# Fitting a minibinder to a variant SH3 domain

Let's begin with the surface our binder covered: a patch of strands bearing aromatic side chains, bordered by loops rich in acidic residues. It belongs to a variant SH3 domain-containing protein from Bacillales.

Here is the target: MKQYKVIHPHKSNYPDPIVLAKGDIVHYGEEDTEFPNWIFCESIKSKKRGWVPKQILSTPNEELIAKVKEDYAAYELNVTPGMIVLKEFELNEWSLVHTTEGEKGWVPNKVITPLKQ

And here is the starting binder, a helical design of 65 residues: QQLSEEEREEMRRRVLPMARALLEAPDPSREARTKLYQSFTTEEFALFFRLLFELRREARRRARQ

Computed backbone of the complex, before any changes:
């Protein structure tokens, strides 16, 4: 995994976000205007809510119900400038990263920059 | 679980103005949207997004006329 440096702070405002398994059913809310292709959903099973990548959701039906295509967890990582993180991958202007201590979570692409070393 | 007709009408009266306000608001932040959406019961959540979708579709239709 490639190393990145945190250049802006990011703090999660959402302590117990949605966690989904393939085959789960969600109430399909609305797409974010700040970060396109993120849909706010509620899991029918767990009642937890959070932002979900549009790519892992089926097209919602007339009742705004969609199926989940892949496992997903909406945990965001709290980061401060100067931290080093490892990027697993990026999607829809966000990156799933790991700290050197093993914590995992999403951060906006804009708060990290590549380390060449 | 089923709500009475009165309970459904009361919920609609509470939720519809919230959907209209979001439609008309200048671009609220992701944080503001999240806070609003988290305030809903499950029934309110489903109703709010159905109403919002319908309002956006109606607004687009009127803009073409």
């Amino acid at each position: 995994m490639k190393q990145y440096k945190v250049i802006h702070p990011h703090k999660s405002n959402y302590p117990d976000p949605i966690v989904l398994a393939k085959g789960d059913i969600v109430h399909y809310g609305e797409e974010d205007t700040e970060f396109p292709n993120w849909i706010f959903c509620e899991s029918i099973k767990s009642k937890k809510r959070g932002w979900v990548p549009k790519q892992i959701l089926s097209t919602p039906n007339e009742e705004l119900i969609a199926k989940v295509k892949e496992d997903y967890a909406a945990y965001e990582l709290n980061v401060t400038p100067g931290m080093i993180v490892l990027k697993e991958f990026e999607l829809n202007e966000w990156s799933l990263v790991h700290t050197t201590e093993g914590e995992k979570g999403w951060v906006p692409n804009k708060v990290i920059t590549p380390l060449k070393q | 679980q089923q709500l009475s007709e009165e309970e459904r009408e009361e919920m609609r009266r509470r939720v519809l103005p919230m959907a209209r306000a979001l439609l008309e608001a200048p671009d609220p932040s992701r944080e503001a949207r999240t806070k609003l959406y988290q305030s809903f019961t499950t029934e309110e959540f489903a109703l709010f997004f159905r109403l919002l979708f319908e309002l956006r579709r109606e607004a687009r239709r009127r803009a073409r006329q």

Every structure and outcome you will meet was predicted by computer; none was measured at the bench.

The binder's second helix lay across target F40 and W51, with binder R30 reaching target D32 and E76. The end of that helix and the following loop offered backbone hydrogen bonds to target R49, and the third helix ran past target E42, H27, G29 and E30. A script chose the mutations, making each trial on the best design so far.

## Trial 1: F49N

Binder F49, in the third helix, rested against target G29 and E30. With asparagine there, the design ranked higher, and F49N was carried forward. N49 touched only G29, while binder Y37 now met E30 and binder R33 lost its salt bridge to it. A smaller, polar residue may have suited this acidic edge better than a greasy ring.

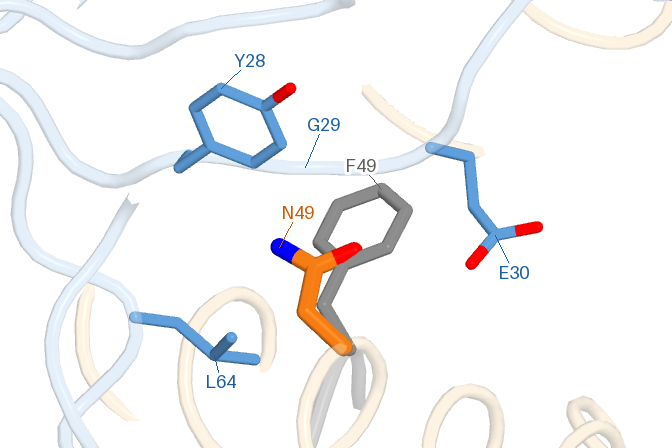
F49N, with the old side chain in gray, the new one in orange, and target Y28, G29, E30 and L64 in blue. Here and below, any dashes link polar atoms that lie close in one sampled model; the text counts only contacts that most of the models share.

## Trial 2: L52M

One turn along, binder L52 leaned on target E30 and was changed to methionine. The result was superior by the score, so L52M stayed too. M52 had the same partner, which leaves the gain unexplained, though a flexible, unbranched chain perhaps settled more easily along the glutamate.

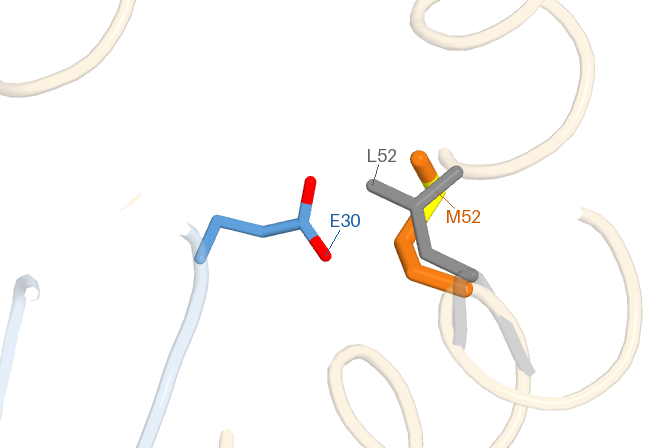
L52M beside target E30.

## Trial 3: R50K

Binder R50, also in the third helix, only grazed target L64. Swapping it for lysine left the ranking about where it was, and the swap was not kept. K50 brushed target E63 and L64, so the same charge sat in a similarly marginal spot, probably with little to do.

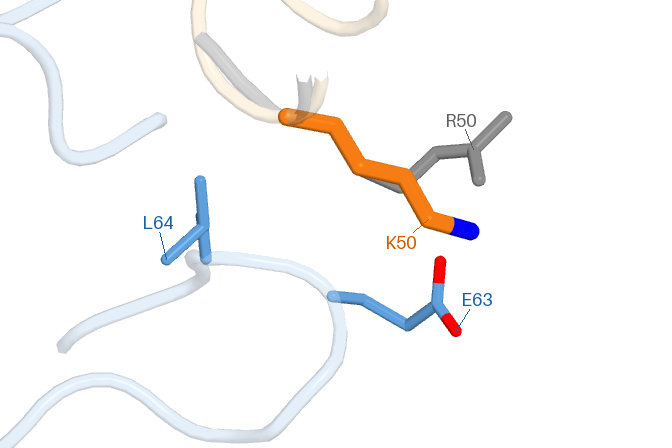
R50K near target E63 and L64.

## Trial 4: F40S

Now look at the loop between the second and third helices, where binder F40 bonded to target R49 through its backbone. What would serine do? It ranked lower and was dropped.

S40 kept that backbone bond and even added a hydrogen bond to R49. However, binder Q38 no longer lay against R49, and binder N49 lost target G29. I would infer that the ring supported the binder's own shape, positioning other residues for the interface.

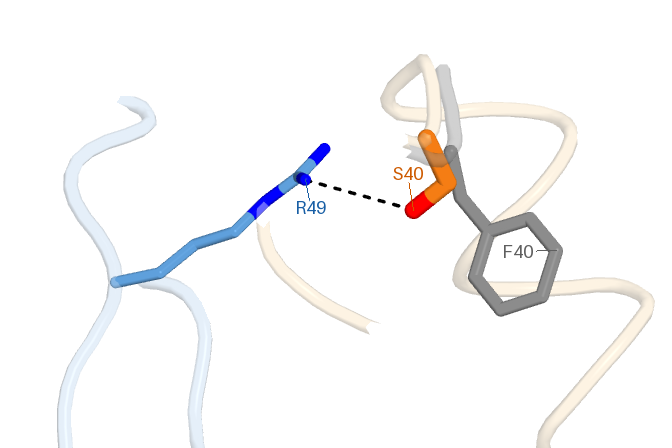
F40S with target R49.

## Trial 5: F40M and R56M

Methionine replaced both binder F40, with its backbone bond to target R49, and binder R56, which formed a salt bridge from the third helix to target E30. This pair ranked far lower and was discarded. M40 preserved the backbone bond, M56 had no lasting partner, and binder F45 lost touch with target C41. The missing ring, the missing charge or both could have been responsible.

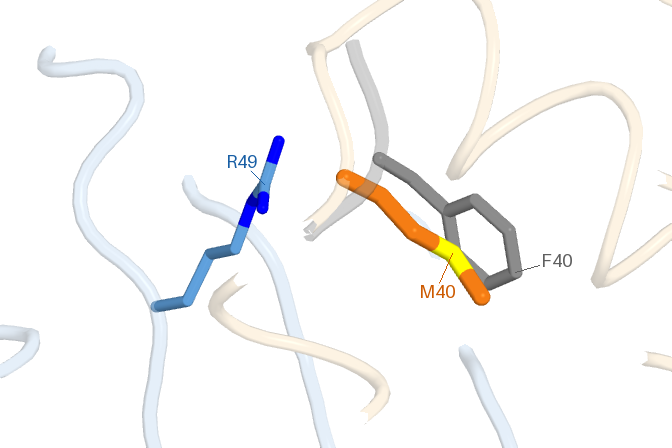
F40M with target R49.

## Trial 6: D27N and R50V

Binder D27, in the loop before the second helix, skimmed target T33, much as binder R50 skimmed target L64. They became asparagine and valine. The ranking hardly moved, and neither was retained. V50 sat more firmly against L64, while N27 had no regular contact. The effects may have been small, or may have cancelled.

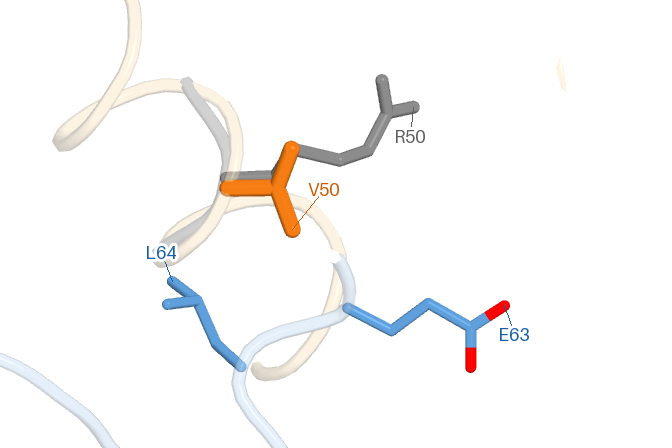
R50V near target E63 and L64.

## Trial 7: F53R

In the third helix, binder F53 lay against target L64. Arginine in its place ranked about the same, so F53 remained. R53 still met L64 and reached target E62, forming a salt bridge and a hydrogen bond to its backbone. Such polar contacts compete with water, which may be why they brought no net advantage.

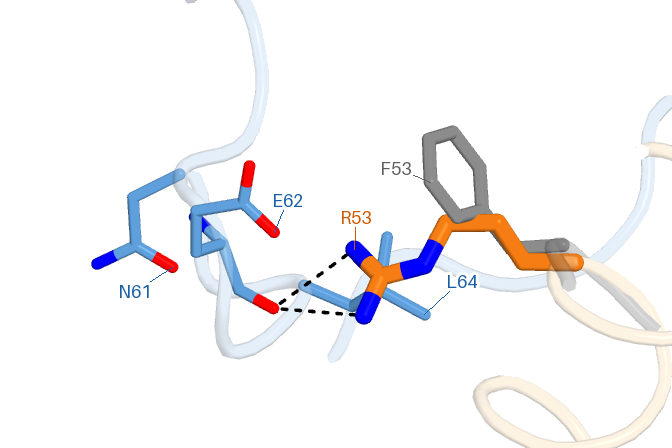
F53R with target N61, E62 and L64.

## Trial 8: E10A

Over in the first helix, binder E10 had no consistent contact with the target and was trimmed to alanine. The outcome was essentially a tie, and the mutation was set aside. A10 also stayed clear of the target, and presumably both residues suited the helix.

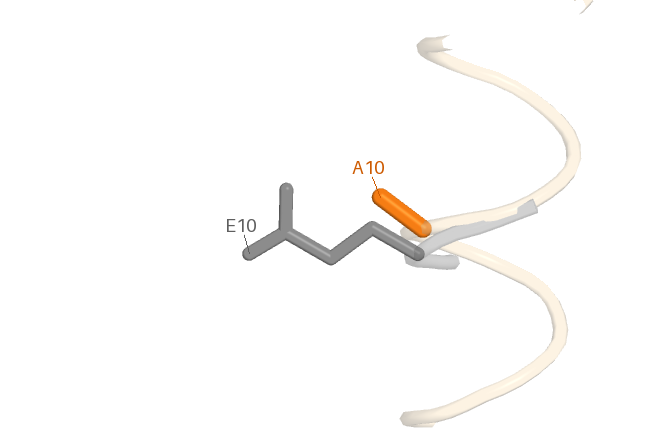
E10A, with no target residue near enough to be drawn.

## Trial 9: F53I

Back at binder F53, the ring beside target L64 gave way to isoleucine. This design came out level with the best design so far and was not adopted. I53 kept the L64 contact, as arginine had, suggesting that the contact did not require an aromatic ring.

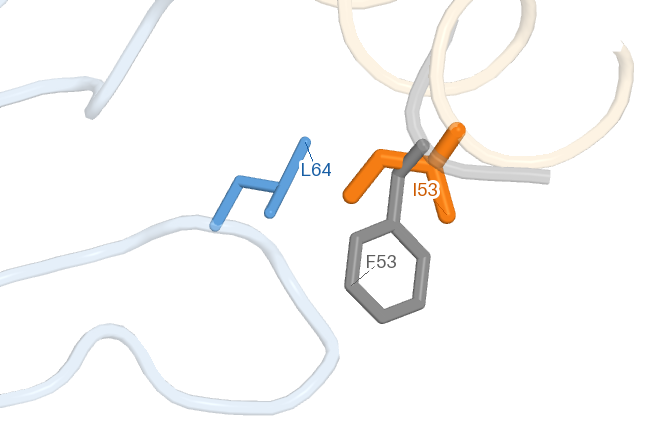
F53I beside target L64.

## Trial 10: N49W

Binder N49, touching target G29, was replaced by tryptophan. By the score, the design was far inferior, and asparagine stayed.

W49 spread over target H27, G29, E30 and F40, but binder Y37 lost its contact with E30. Notice that this Y37 contact had also been absent with phenylalanine at position 49. Both rings may have crowded the site, so touching more of the target need not have meant a better fit.

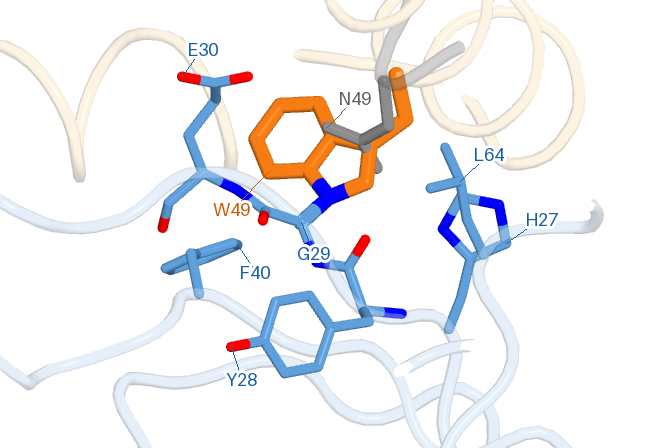
N49W among target H27, Y28, G29, E30, F40 and L64.

## Trial 11: R33N and F40W

Binder R33, resting on target W51 from the second helix, became asparagine, while binder F40, backbone-bonded to target R49, became tryptophan. Together they made no real difference to the ranking and were not kept. N33 hydrogen-bonded to target T33, and W40 held the backbone bond. That fitted a preference for a ring at position 40, although tryptophan was never tested alone.

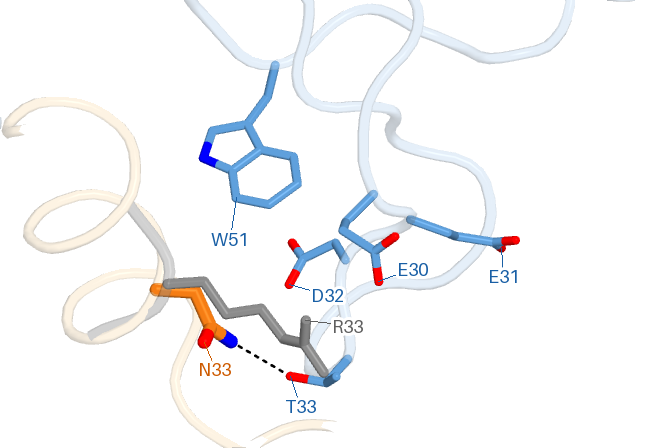
R33N with target E30, E31, D32, T33 and W51.

## Trial 12: R33M

Binder R33, still against target W51, was next changed to methionine. The ranking held steady, and arginine remained. M33 kept the W51 contact, while binder Y37 lost W51 and gained a hydrogen bond to the backbone of target E30. A positive charge at position 33 seemed dispensable.

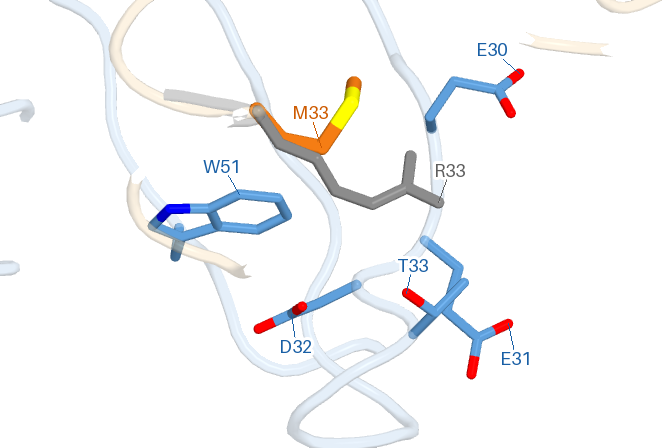
R33M with target E30, E31, D32, T33 and W51.

## Trial 13: M18Q and M52L

Binder M18, a first-helix residue with no stable target partner, became glutamine, and binder M52, against target E30, reverted to leucine. The combination proved inferior by the score and was dropped. Q18 stayed off the target, and L52 still touched E30. This agreed with the earlier preference for methionine at 52, but a polar residue at 18 might also have disturbed the binder's fold.

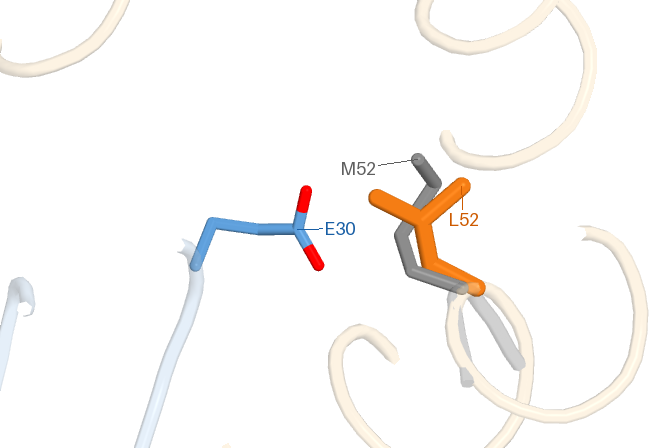
M52L beside target E30.

## Trial 14: R30Y

Binder R30, in the second helix, nestled among target F35, W38, W51 and W94, with a salt bridge to D32 and a backbone bond to E34. Could tyrosine stand in? It ranked about equally, so R30 stayed. Y30 gave up the salt bridge but kept the backbone bond and most aromatic neighbours, and it hydrogen-bonded to target E76. Those contacts plausibly made up for the lost charge.

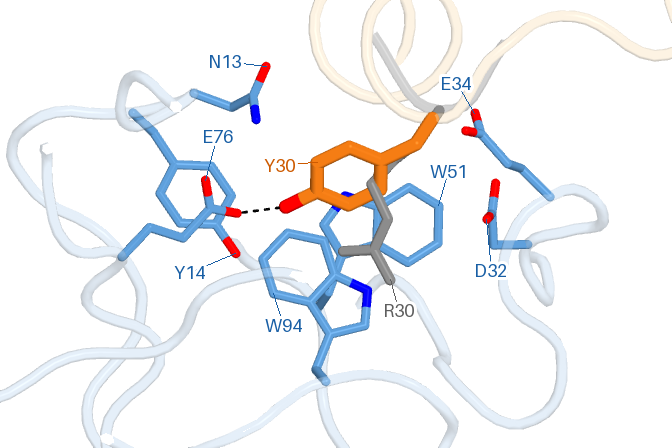
R30Y among target N13, Y14, D32, E34, W51, E76 and W94.

## Trial 15: R56A

Binder R56, the salt-bridge partner of target E30, was cut back to alanine. No clear change in rank followed, and the mutation was left behind. A56 did not reach the target, so the bridge apparently mattered little. This turned suspicion in trial 5 toward F40M, without proving it, since alanine and methionine need not behave alike at 56.

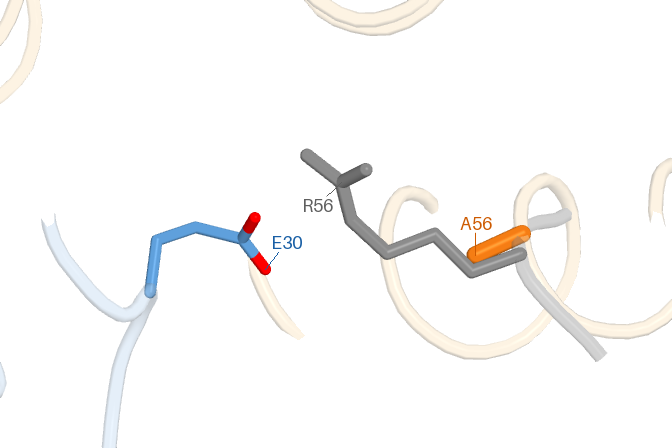
R56A with target E30.

## Trial 16: P28A and A46V

Binder P28, in the loop before the second helix, lightly touched target T33, and binder A46, in the third helix, just reached target H27. With alanine at 28 and valine at 46, the design ranked higher and became the best design so far.

The backbones of binder A28 and P26 now hydrogen-bonded to T33, V46 settled against H27, and binder E31 bonded to target Y14. Removing proline frees a backbone NH and may have let the loop adjust, while valine may have filled a gap. We cannot divide the credit.

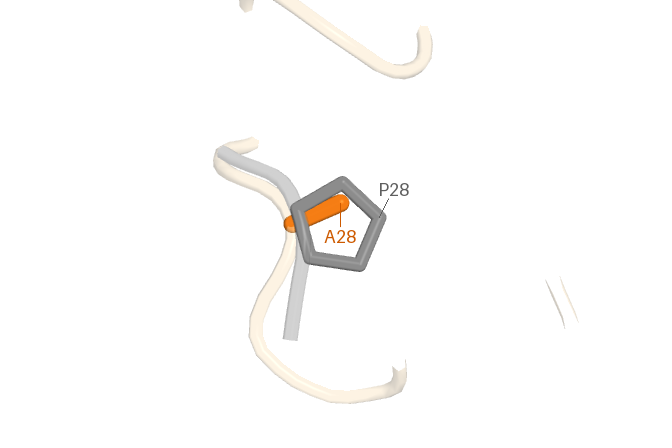
P28A, with no target residue within drawing range.

## Trial 17: R30E

Binder R30, paired with target D32 and surrounded by target F35, W51 and W94, was switched to glutamate. The design ranked lower, and arginine was retained. The new side chain placed a negative charge near D32 and kept only W51 of those aromatic neighbours. The loop's backbone bonds to target T33 vanished too. Since neutral tyrosine had been tolerated, repulsion and lost packing were likelier causes than the missing salt bridge alone.

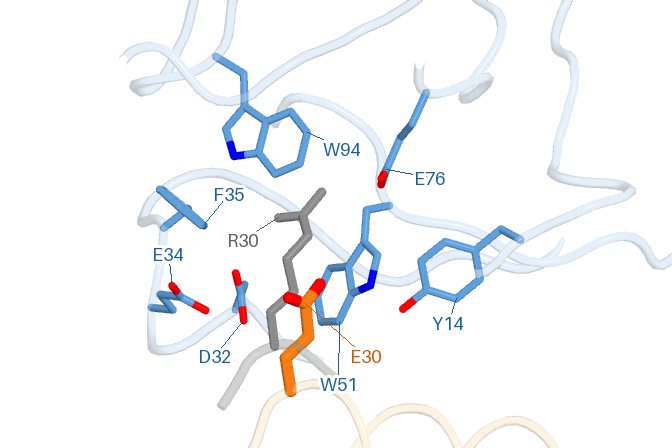
R30E among target Y14, D32, E34, F35, W51, E76 and W94.

## The design with P28A, A46V, F49N and L52M

The overall best came from trial 16. It ranked far higher than the start, and its interface was predicted with confidence.

Here is its sequence: QQLSEEEREEMRRRVLPMARALLEAPDASREARTKLYQSFTTEEFVLFNRLMFELRREARRRARQ

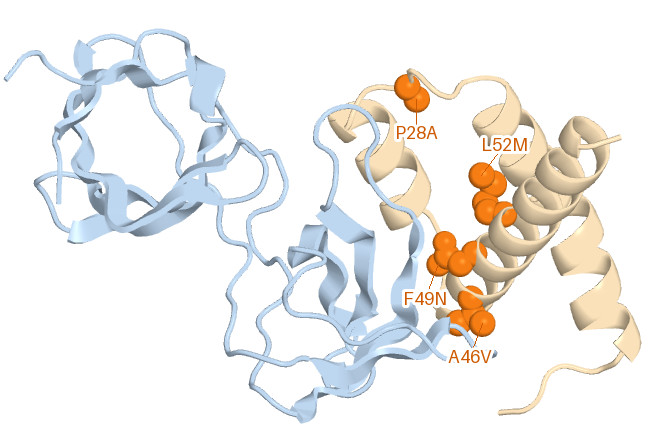
The whole final complex, with the target in pale blue, the binder in pale orange and the side chains changed from the start as orange spheres.

So what did this target want from a binder? In the models, binder R30, R33, T34, Y37, Q38 and F45 covered its aromatic surface, while backbone hydrogen bonds held target T33 and R49. Of those binder positions, only 30 and 33 were varied. The predictions favored a large side chain at 30, either arginine or tyrosine, and accepted methionine for arginine at 33.

Along target G29 and E30, they favored a small, polar asparagine at binder position 49 and methionine at 52. They also favored alanine at 28 together with valine at 46, and apparently an aromatic ring at 40. Positions 10, 50, 53 and 56 tolerated the single mutations tried.

The predictions argued against an acid at binder position 30, a bulky ring at 49 and removal of the ring at 40. Extra contacts alone were a poor guide, so when you weigh a mutation, ask also what it does to its neighbours.